Scientist: The target is an acetyltransferase (GNAT) domain protein from Pseudomonadota: MLRALIERARLQQVHVLVGGIDATNAGSVALHRKLGFLHAGTITQAGFKFGRWLDLAFYQLTLDTPLRPVDG

The starting antibody Fv, numbered sequentially along its heavy chain (HC) and light chain (LC), is: VH: QVQLVQSGAEVKKPGSSVKVSCKASGGSFRVHTIGWVRQAPGQGLEWVGSVFPPLGIKNYARKFQGRVTITADKSSNIAYMELTSLRFEDTAVYYCARAGLLSLGDDEWAPGFAGDVWGQGTTVTVSS VL: QSALTQPPSASGSPGQSVTISCTGTYNDVVDLDYVSWYQQHAGKVPKLMIFEVSKRPSGVPDRFSGSKSGNTASLTVSGLQAEDEADYYCSSSDIVTQRAVFGGGTKLTVL

Structure prediction before any mutation:
């Protein structure tokens, strides 16, 4: 899943890919770090699932695309 | 209940710039995308761009790249859209809208744009 | 030209069901997992009716439903009522690029 999103981001010439995960999910945190994502911030009670509020840890991956960036 | 209140109507000459504001009351941009959508007279909705204020990430439609700047001030809960080098075709109502996170499944969420709260719109008229 | 194509108009009689289509038209990323539908009455701001294909925001009646199949998303309005007469827009949000696009809109007439 996550590797497929990274590849899609490169093909679409995206510079930054962002996702928010349950901050207490150590496996998901480790996977994001393994794939080169950096922690960008944690927002308390930002998601809701399983009948409870979740703190979301946001991770971002900066890619080397576009290969020819243009002024925005 | 969250409300988005936009700045007032503008009449501008071709070649000038406009900056429209969008203030949230009764809530904040804590985990929300703020998007700008315009509608020319008698036409459909057109996405201009958006910002995700928690991370400062901005994205613009290709046709506006280089002419638009979208910003947000988390402390004041105000977002801005500035459009430069105005043309007659930029005459439209400009809406801001707030969007929550979109679900990726597997306890993951991403910023995106499904606007659930809309501002009242700001009419921008480009006239010589 | 929009990357999402809608029919320009649709119609139905009160009590009937009407389906409005939204079809991807280009190689641009059209992620139909994140299609939204908006209702806009004349002179009013858009209102979100459906997001993430089939989810309804609070306060939207269940006679509004969304689905997708292949490269087409659909909004179905069942039990058609006079107040359903409006313009309807689909939109796709790409979670990778964080860009969005709107369809051209469909004018729904209640006969």
């Amino acid at each position: 899943m996550l590797r497929a999103l990274i590849e899609r981001a490169r093909l679409q010439q995206v510079h930054v890919l962002v996702g928010g995960i349950d901050a207490t999910n150590a496996g998901s945190v480790a996977l994001h770090r393994k794939l080169g994502f950096l922690h960008a911030g944690t927002i308390t009670q930002a998601g809701f699932k399983f009948g409870r509020w979740l703190d979301l840890a946001f991770y971002q991956l900066t890619l080397d695309t576009p290969l020819r960036p243009v002024d925005g | 209940q969250v409300q988005l209140v936009q700045s007032g109507a503008e009449v501008k000459k071709p070649g000038s710039s406009v900056k429209v504001s969008c203030k949230a009351s009764g809530g904040s941009f804590r985990v929300h995308t703020i998007g700008w959508v315009r509608q020319a007279p008698g036409q459909g909705l057109e996405w201009v761009g958006s910002v995700f204020p928690p991370l400062g990430i901005k994205n613009y439609a290709r046709k506006f790249q280089g002419r638009v700047t979208i910003t947000a001030d988390k402390s004041s809960n105000i977002a801005y859209m500035e459009l430069t080098s105005l043309r007659f075709e930029d005459t439209a109502v400009y809406y801001c809208a707030r969007a929550g996170l979109l679900s990726l499944g597997d306890d993951e969420w991403a910023p995106g744009f499904a606007g659930d709260v809309w501002g009242q719109g700001t009419t921008v008229t480009v006239s010589s | 030209q929009s990357a999402l194509t809608q029919p320009p108009s649709a119609s139905g009689s009160p009590g009937q069901s009407v389906t409005i289509s939204c079809t991807g038209t280009y190689n641009d990323v059209v992620d139909l997992d994140y299609v939204s539908w908006y209702q806009q009455h004349a002179g009013k701001v858009p209102k979100l009716m459906i997001f993430e294909v089939s989810k309804r925001p609070s306060g939207v009646p269940d006679r509004f439903s969304g689905s997708k199949s292949g490269n087409t998303a659909s909004l179905t309005v069942s039990g058609l009522q006079a107040e359903d007469e409006a313009d309807y827009y689909c939109s796709s949000s790409d979670i990778v690029t964080q860009r969005a696009v709107f369809g051209g809109g469909t004018k729904l007439t209640v006969l």

All structures, and every verdict on how a change affects binding, are computed rather than measured.

What happens with HC R30K+L101V+D107S?

Colleague: HC R30 rests against target I43 and hydrogen-bonds to the backbone of T44 and Q45. HC L101 touches target F58, and HC D107 forms a salt bridge with target K49. Predicted affinity is lower, so the starting design remains the baseline. No reliable pose emerges; weakening any of those interactions could be responsible.

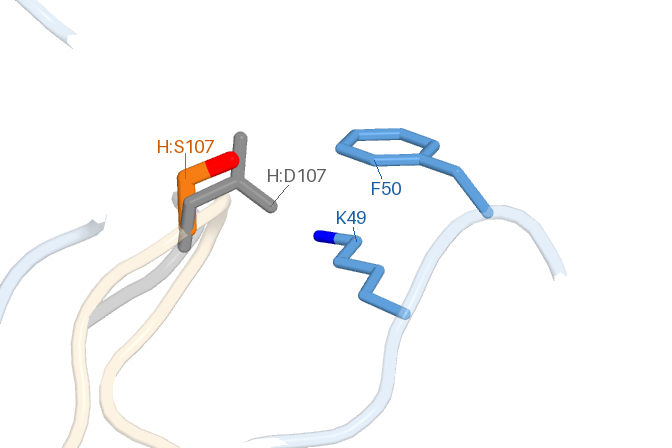
HC D107S beside target K49 and F50, with the old side chain gray, the new one orange and target residues blue. These views use one predicted model apiece and draw its polar contacts as dashes; only those that persist from model to model count as bonds in the text.

Scientist: What about LC D94G?

Colleague: LC D94 forms a salt bridge with target R8. With glycine, predicted affinity is higher, and this candidate becomes the baseline. Glycine makes no stable contact, but LC D33 now pairs with target R8, LC D31 hydrogen-bonds to target Q12, and LC I95 meets target L5. Removing the side chain may let the light-chain loops settle more favorably.

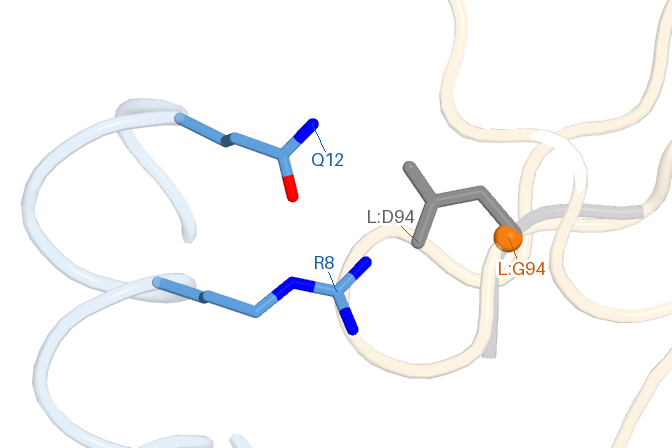
LC D94G with target R8 and Q12.

Scientist: And adding HC R30L+K58P?

Colleague: HC R30 holds target I43 through Q45, while HC K58 has no lasting contact. Predicted affinity comes out lower. Leucine only grazes target I43 and cannot replace arginine's hydrogen bonds, and HC I57 leaves target V18, perhaps because proline distorts its loop. New light-chain hydrogen bonds to target Q12 and V18 apparently don't compensate.

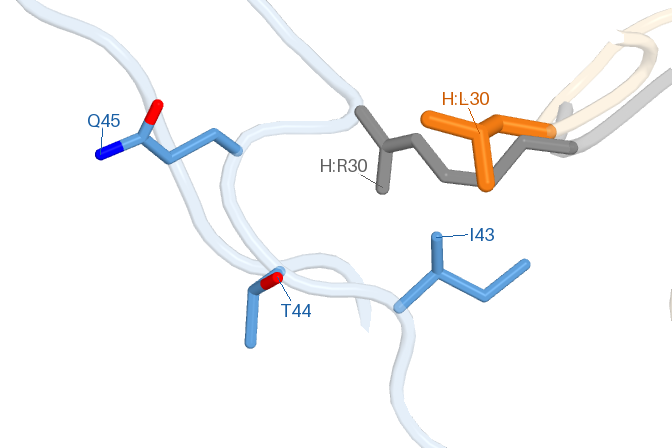
HC R30L with target I43, T44 and Q45.

Scientist: How does HC R30L+W109F with LC Q98L fare?

Colleague: HC R30 has the same partners as before. HC W109 pairs backbone to backbone with target G20 and lies against G47, L54 and L56, while LC Q98 brushes target V18. This candidate has far lower predicted affinity and no dependable pose. Losing arginine's hydrogen bonds may contribute again, but the three effects can't be separated.

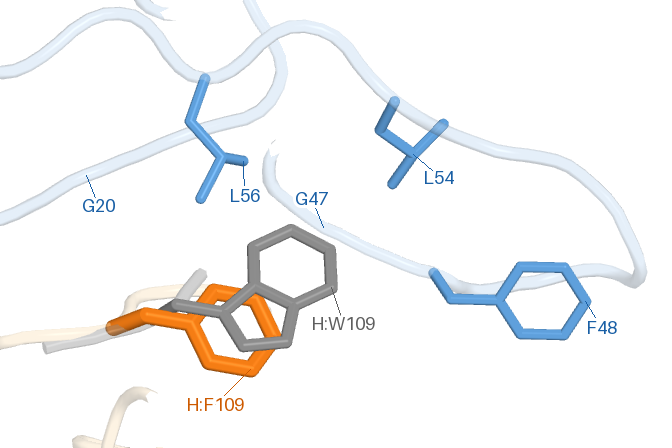
HC W109F with target G20, G47, L54 and L56.

Scientist: What about HC F52Q+W109S with LC D31Y?

Colleague: HC F52 contacts target F58, HC W109 occupies the patch around target L56, and LC D31 bonds with target R8 and Q12. Predicted affinity is far lower, and the placement is uncertain. Exchanging two aromatic side chains for polar ones plausibly sacrifices hydrophobic burial, and tyrosine cannot keep aspartate's salt bridge.

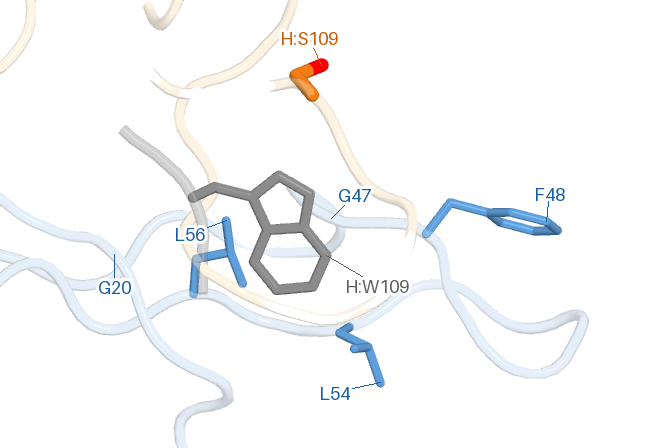
HC W109S, laid onto the earlier design's pose, with target G20, G47, L54 and L56.

Scientist: And HC R30G+L101I+E108H?

Colleague: Besides HC R30's hold on target I43 through Q45, HC L101 touches target A46 and F58, and HC E108 touches target I21 and hydrogen-bonds to H32. The result is lower predicted affinity. Glycine loses contact, and histidine only skims target G20, I21 and H32, while isoleucine sits against L56 and F58. The missing hydrogen bonds may outweigh some added packing nearby, though no substitution is isolated.

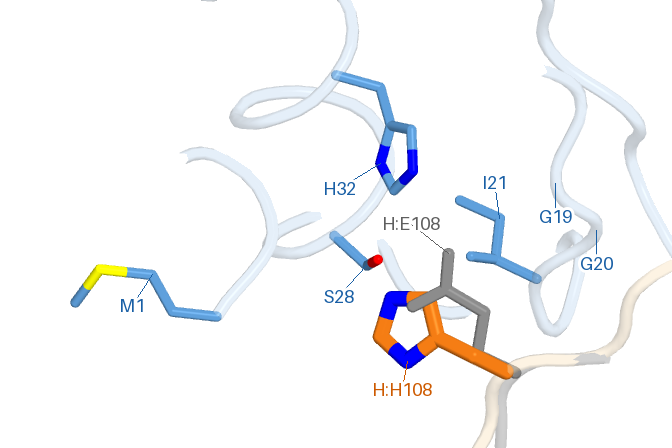
HC E108H with target G20, I21 and H32.

Scientist: What does HC P54E+D107N do?

Colleague: HC P54 leans on target I43. HC D107 forms a salt bridge with target K49 and a backbone hydrogen bond with D22, whose like charge is close by. Predicted affinity ends up lower. Glutamate still reaches target I43, and asparagine hydrogen-bonds to K49 and touches F50, but HC F52 loses target F58. Relieving the repulsion may not repay losing the salt bridge and placing a charge beside a hydrophobic residue.

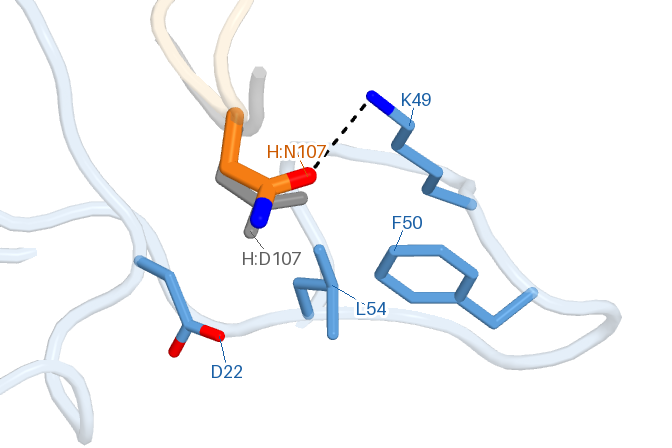
HC D107N with target D22, K49 and F50.

Scientist: How about HC L55Y alone?

Colleague: HC L55 sits against target A40 and F58. Tyrosine gives lower predicted affinity. It touches the same residues, so the contacts don't explain the difference; the larger ring may simply fit less comfortably.

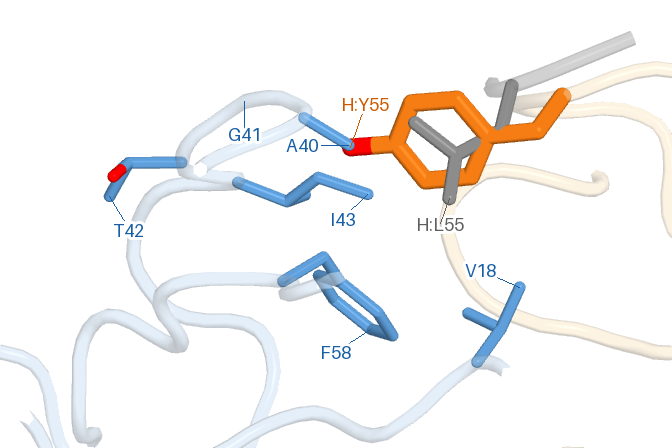
HC L55Y with target A40, F58 and their neighbors.

Scientist: What about HC D107P with LC D33P+T97G?

Colleague: HC D107 engages target D22 and K49, LC D33 pairs with target R8, and LC T97 rests on target Q12 and V14. Predicted affinity is far lower, with no trustworthy pose. The substitutions remove two salt-bridging side chains, and two prolines plus a glycine could well reshape the loops.

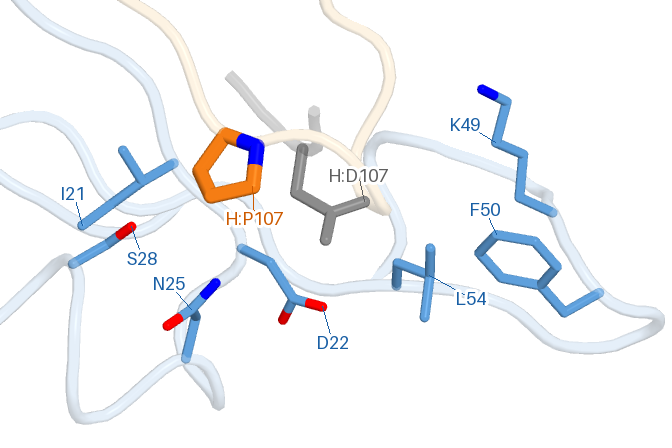
HC D107P with target D22, N25, S28 and K49.

Scientist: And HC V31E+F52L+E108D?

Colleague: HC V31 touches target I43 and A46, HC F52 meets target F58, and HC E108 reaches target I21 and H32. Here predicted affinity is lower, so the baseline still carries only LC D94G. The pose is too uncertain to read, but a charge against target I43 or a lost ring beside F58 could be costly.

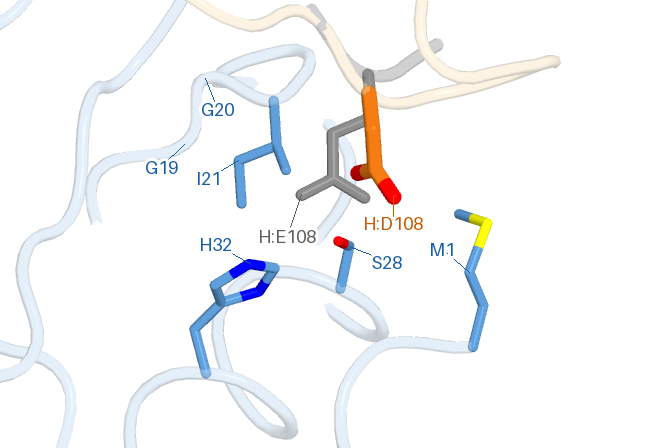
HC E108D with target I21, S28 and H32.

Scientist: What happens with HC I57Y+G105D?

Colleague: HC I57 contacts target V18, and HC G105 has no consistent partner. Predicted affinity is higher, and both substitutions join the baseline. Tyrosine keeps target V18 and adds packing and a hydrogen bond with Q60, while aspartate touches M1. HC E108 also gains target G19, and HC W109 target K49. Tyrosine seems suited to a hydrophobic spot with a polar rim, although either substitution could drive the gain.

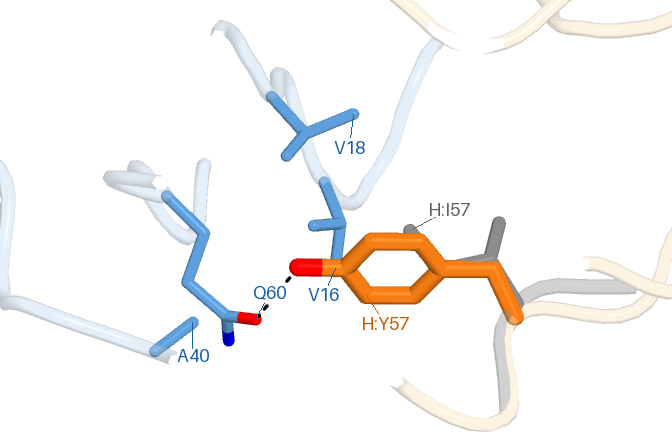
HC I57Y with target V16, V18, A40 and Q60.

Scientist: And HC E108T?

Colleague: The glutamate lies against target G19 and I21 and hydrogen-bonds to H32. Predicted affinity is essentially unchanged, so the baseline keeps glutamate. Threonine retains only target I21, while HC D107 gains a hydrogen bond to target N25. Either that compensates, or the bond to target H32 is worth little.

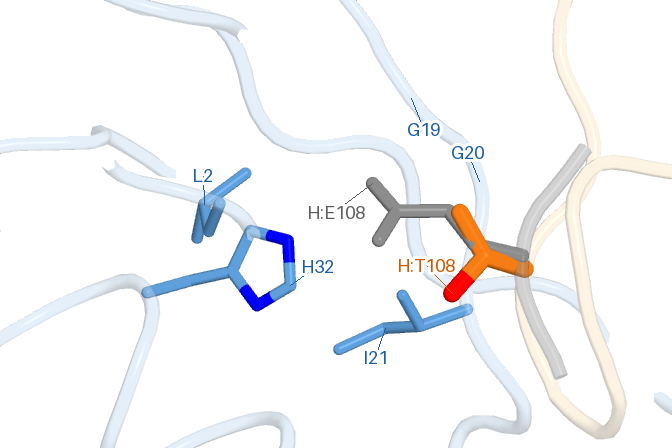
HC E108T with target G19, I21 and H32.

Scientist: How does HC P111I fare?

Colleague: The proline touches target V18. Isoleucine brings higher predicted affinity and is carried forward. It spans target V18 and F58, probably covering the hydrophobic face of these strands more fully, even though a few contacts disappear, including HC L55 with target A40.

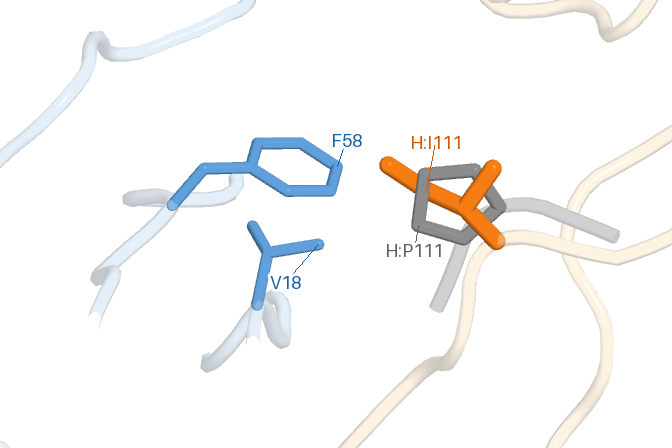
HC P111I with target V18 and F58.

Scientist: What about HC S28T+W109F with LC V30T?

Colleague: Neither HC S28 nor LC V30 has a stable contact. HC W109 bonds to the backbone of target G20 and touches G47, K49, L54 and L56. Predicted affinity is higher, making this the baseline. Phenylalanine keeps all of those except target L54, LC T30 reaches target R8, and HC T28 stays unengaged. Hydrogen bonds to target D22 and K49 also rearrange. The credit can't be assigned, but phenylalanine is tolerated here, so the earlier candidate containing it may have suffered from its other substitutions or its different baseline.

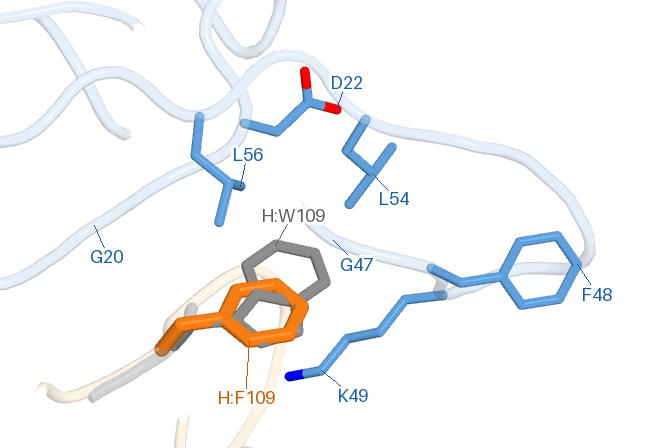
HC W109F with target G20, G47, K49, L54 and L56.

Scientist: And HC L55I+Y57F+L101P?

Colleague: HC L55 and L101 both contact target F58, while HC Y57 touches target V18 and hydrogen-bonds to Q60. Predicted affinity is far lower, and the baseline stands. Isoleucine meets target A40 and F58, phenylalanine covers V16 and V18 but lacks the hydroxyl for Q60, and proline touches L56 instead of F58. The lost hydrogen bond and a constrained loop are both plausible causes.

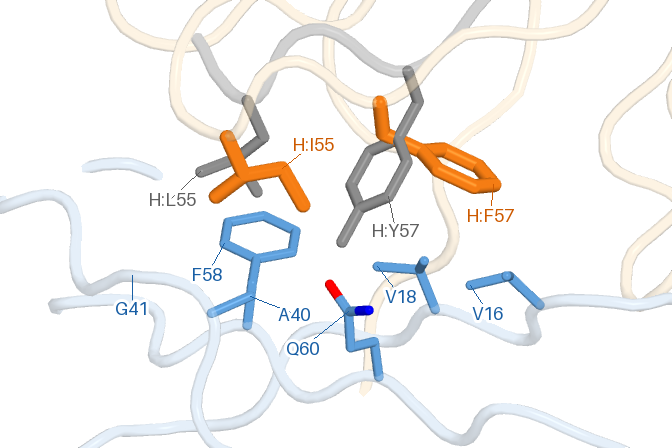
HC L55I+Y57F with target V16, V18, A40, F58 and Q60.

Scientist: Which design is best overall?

Colleague: The one carrying HC S28T+I57Y+G105D+W109F+P111I and LC V30T+D94G. Its predicted affinity is far higher than the starting design's, and its interface is modelled with confidence: VH: QVQLVQSGAEVKKPGSSVKVSCKASGGTFRVHTIGWVRQAPGQGLEWVGSVFPPLGYKNYARKFQGRVTITADKSSNIAYMELTSLRFEDTAVYYCARAGLLSLDDDEFAIGFAGDVWGQGTTVTVSS VL: QSALTQPPSASGSPGQSVTISCTGTYNDVTDLDYVSWYQQHAGKVPKLMIFEVSKRPSGVPDRFSGSKSGNTASLTVSGLQAEDEADYYCSSSGIVTQRAVFGGGTKLTVL

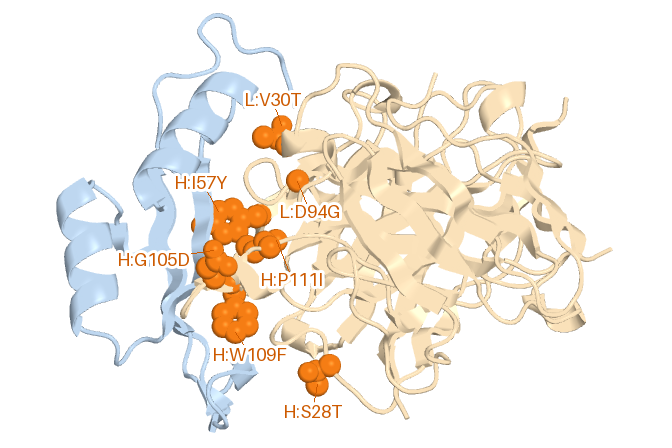
The final complex, with the target pale blue, the binder pale orange and substituted side chains as orange spheres.

Scientist: So what does this target want from a binder?

Colleague: The predictions favor hydrophobic cover over target V18, I43 and F58, supplied by HC V31, F52, P54, L55, L101 and I111. At the edges, they favor side chains that both pack and hydrogen-bond: HC R30 for the backbone of target T44 and Q45, and HC Y57 for target Q60.

HC position 109 suits an aromatic residue, its backbone paired with target G20. The loop before it supplies hydrogen bonds to target K49, with HC D107 reaching target D22, N25 and S28, while HC position 108 accepts glutamate or threonine. Along the target's first helix, LC D33 offers a negative charge to target R8, LC T30, I95, V96 and T97 add packing, and glycine is preferred to aspartate at LC position 94.

The predictions disfavor tyrosine at HC position 55. Less certainly, since these substitutions come in groups, they argue against replacing HC R30, putting polar or charged residues on the hydrophobic face, and introducing prolines into the binding loops.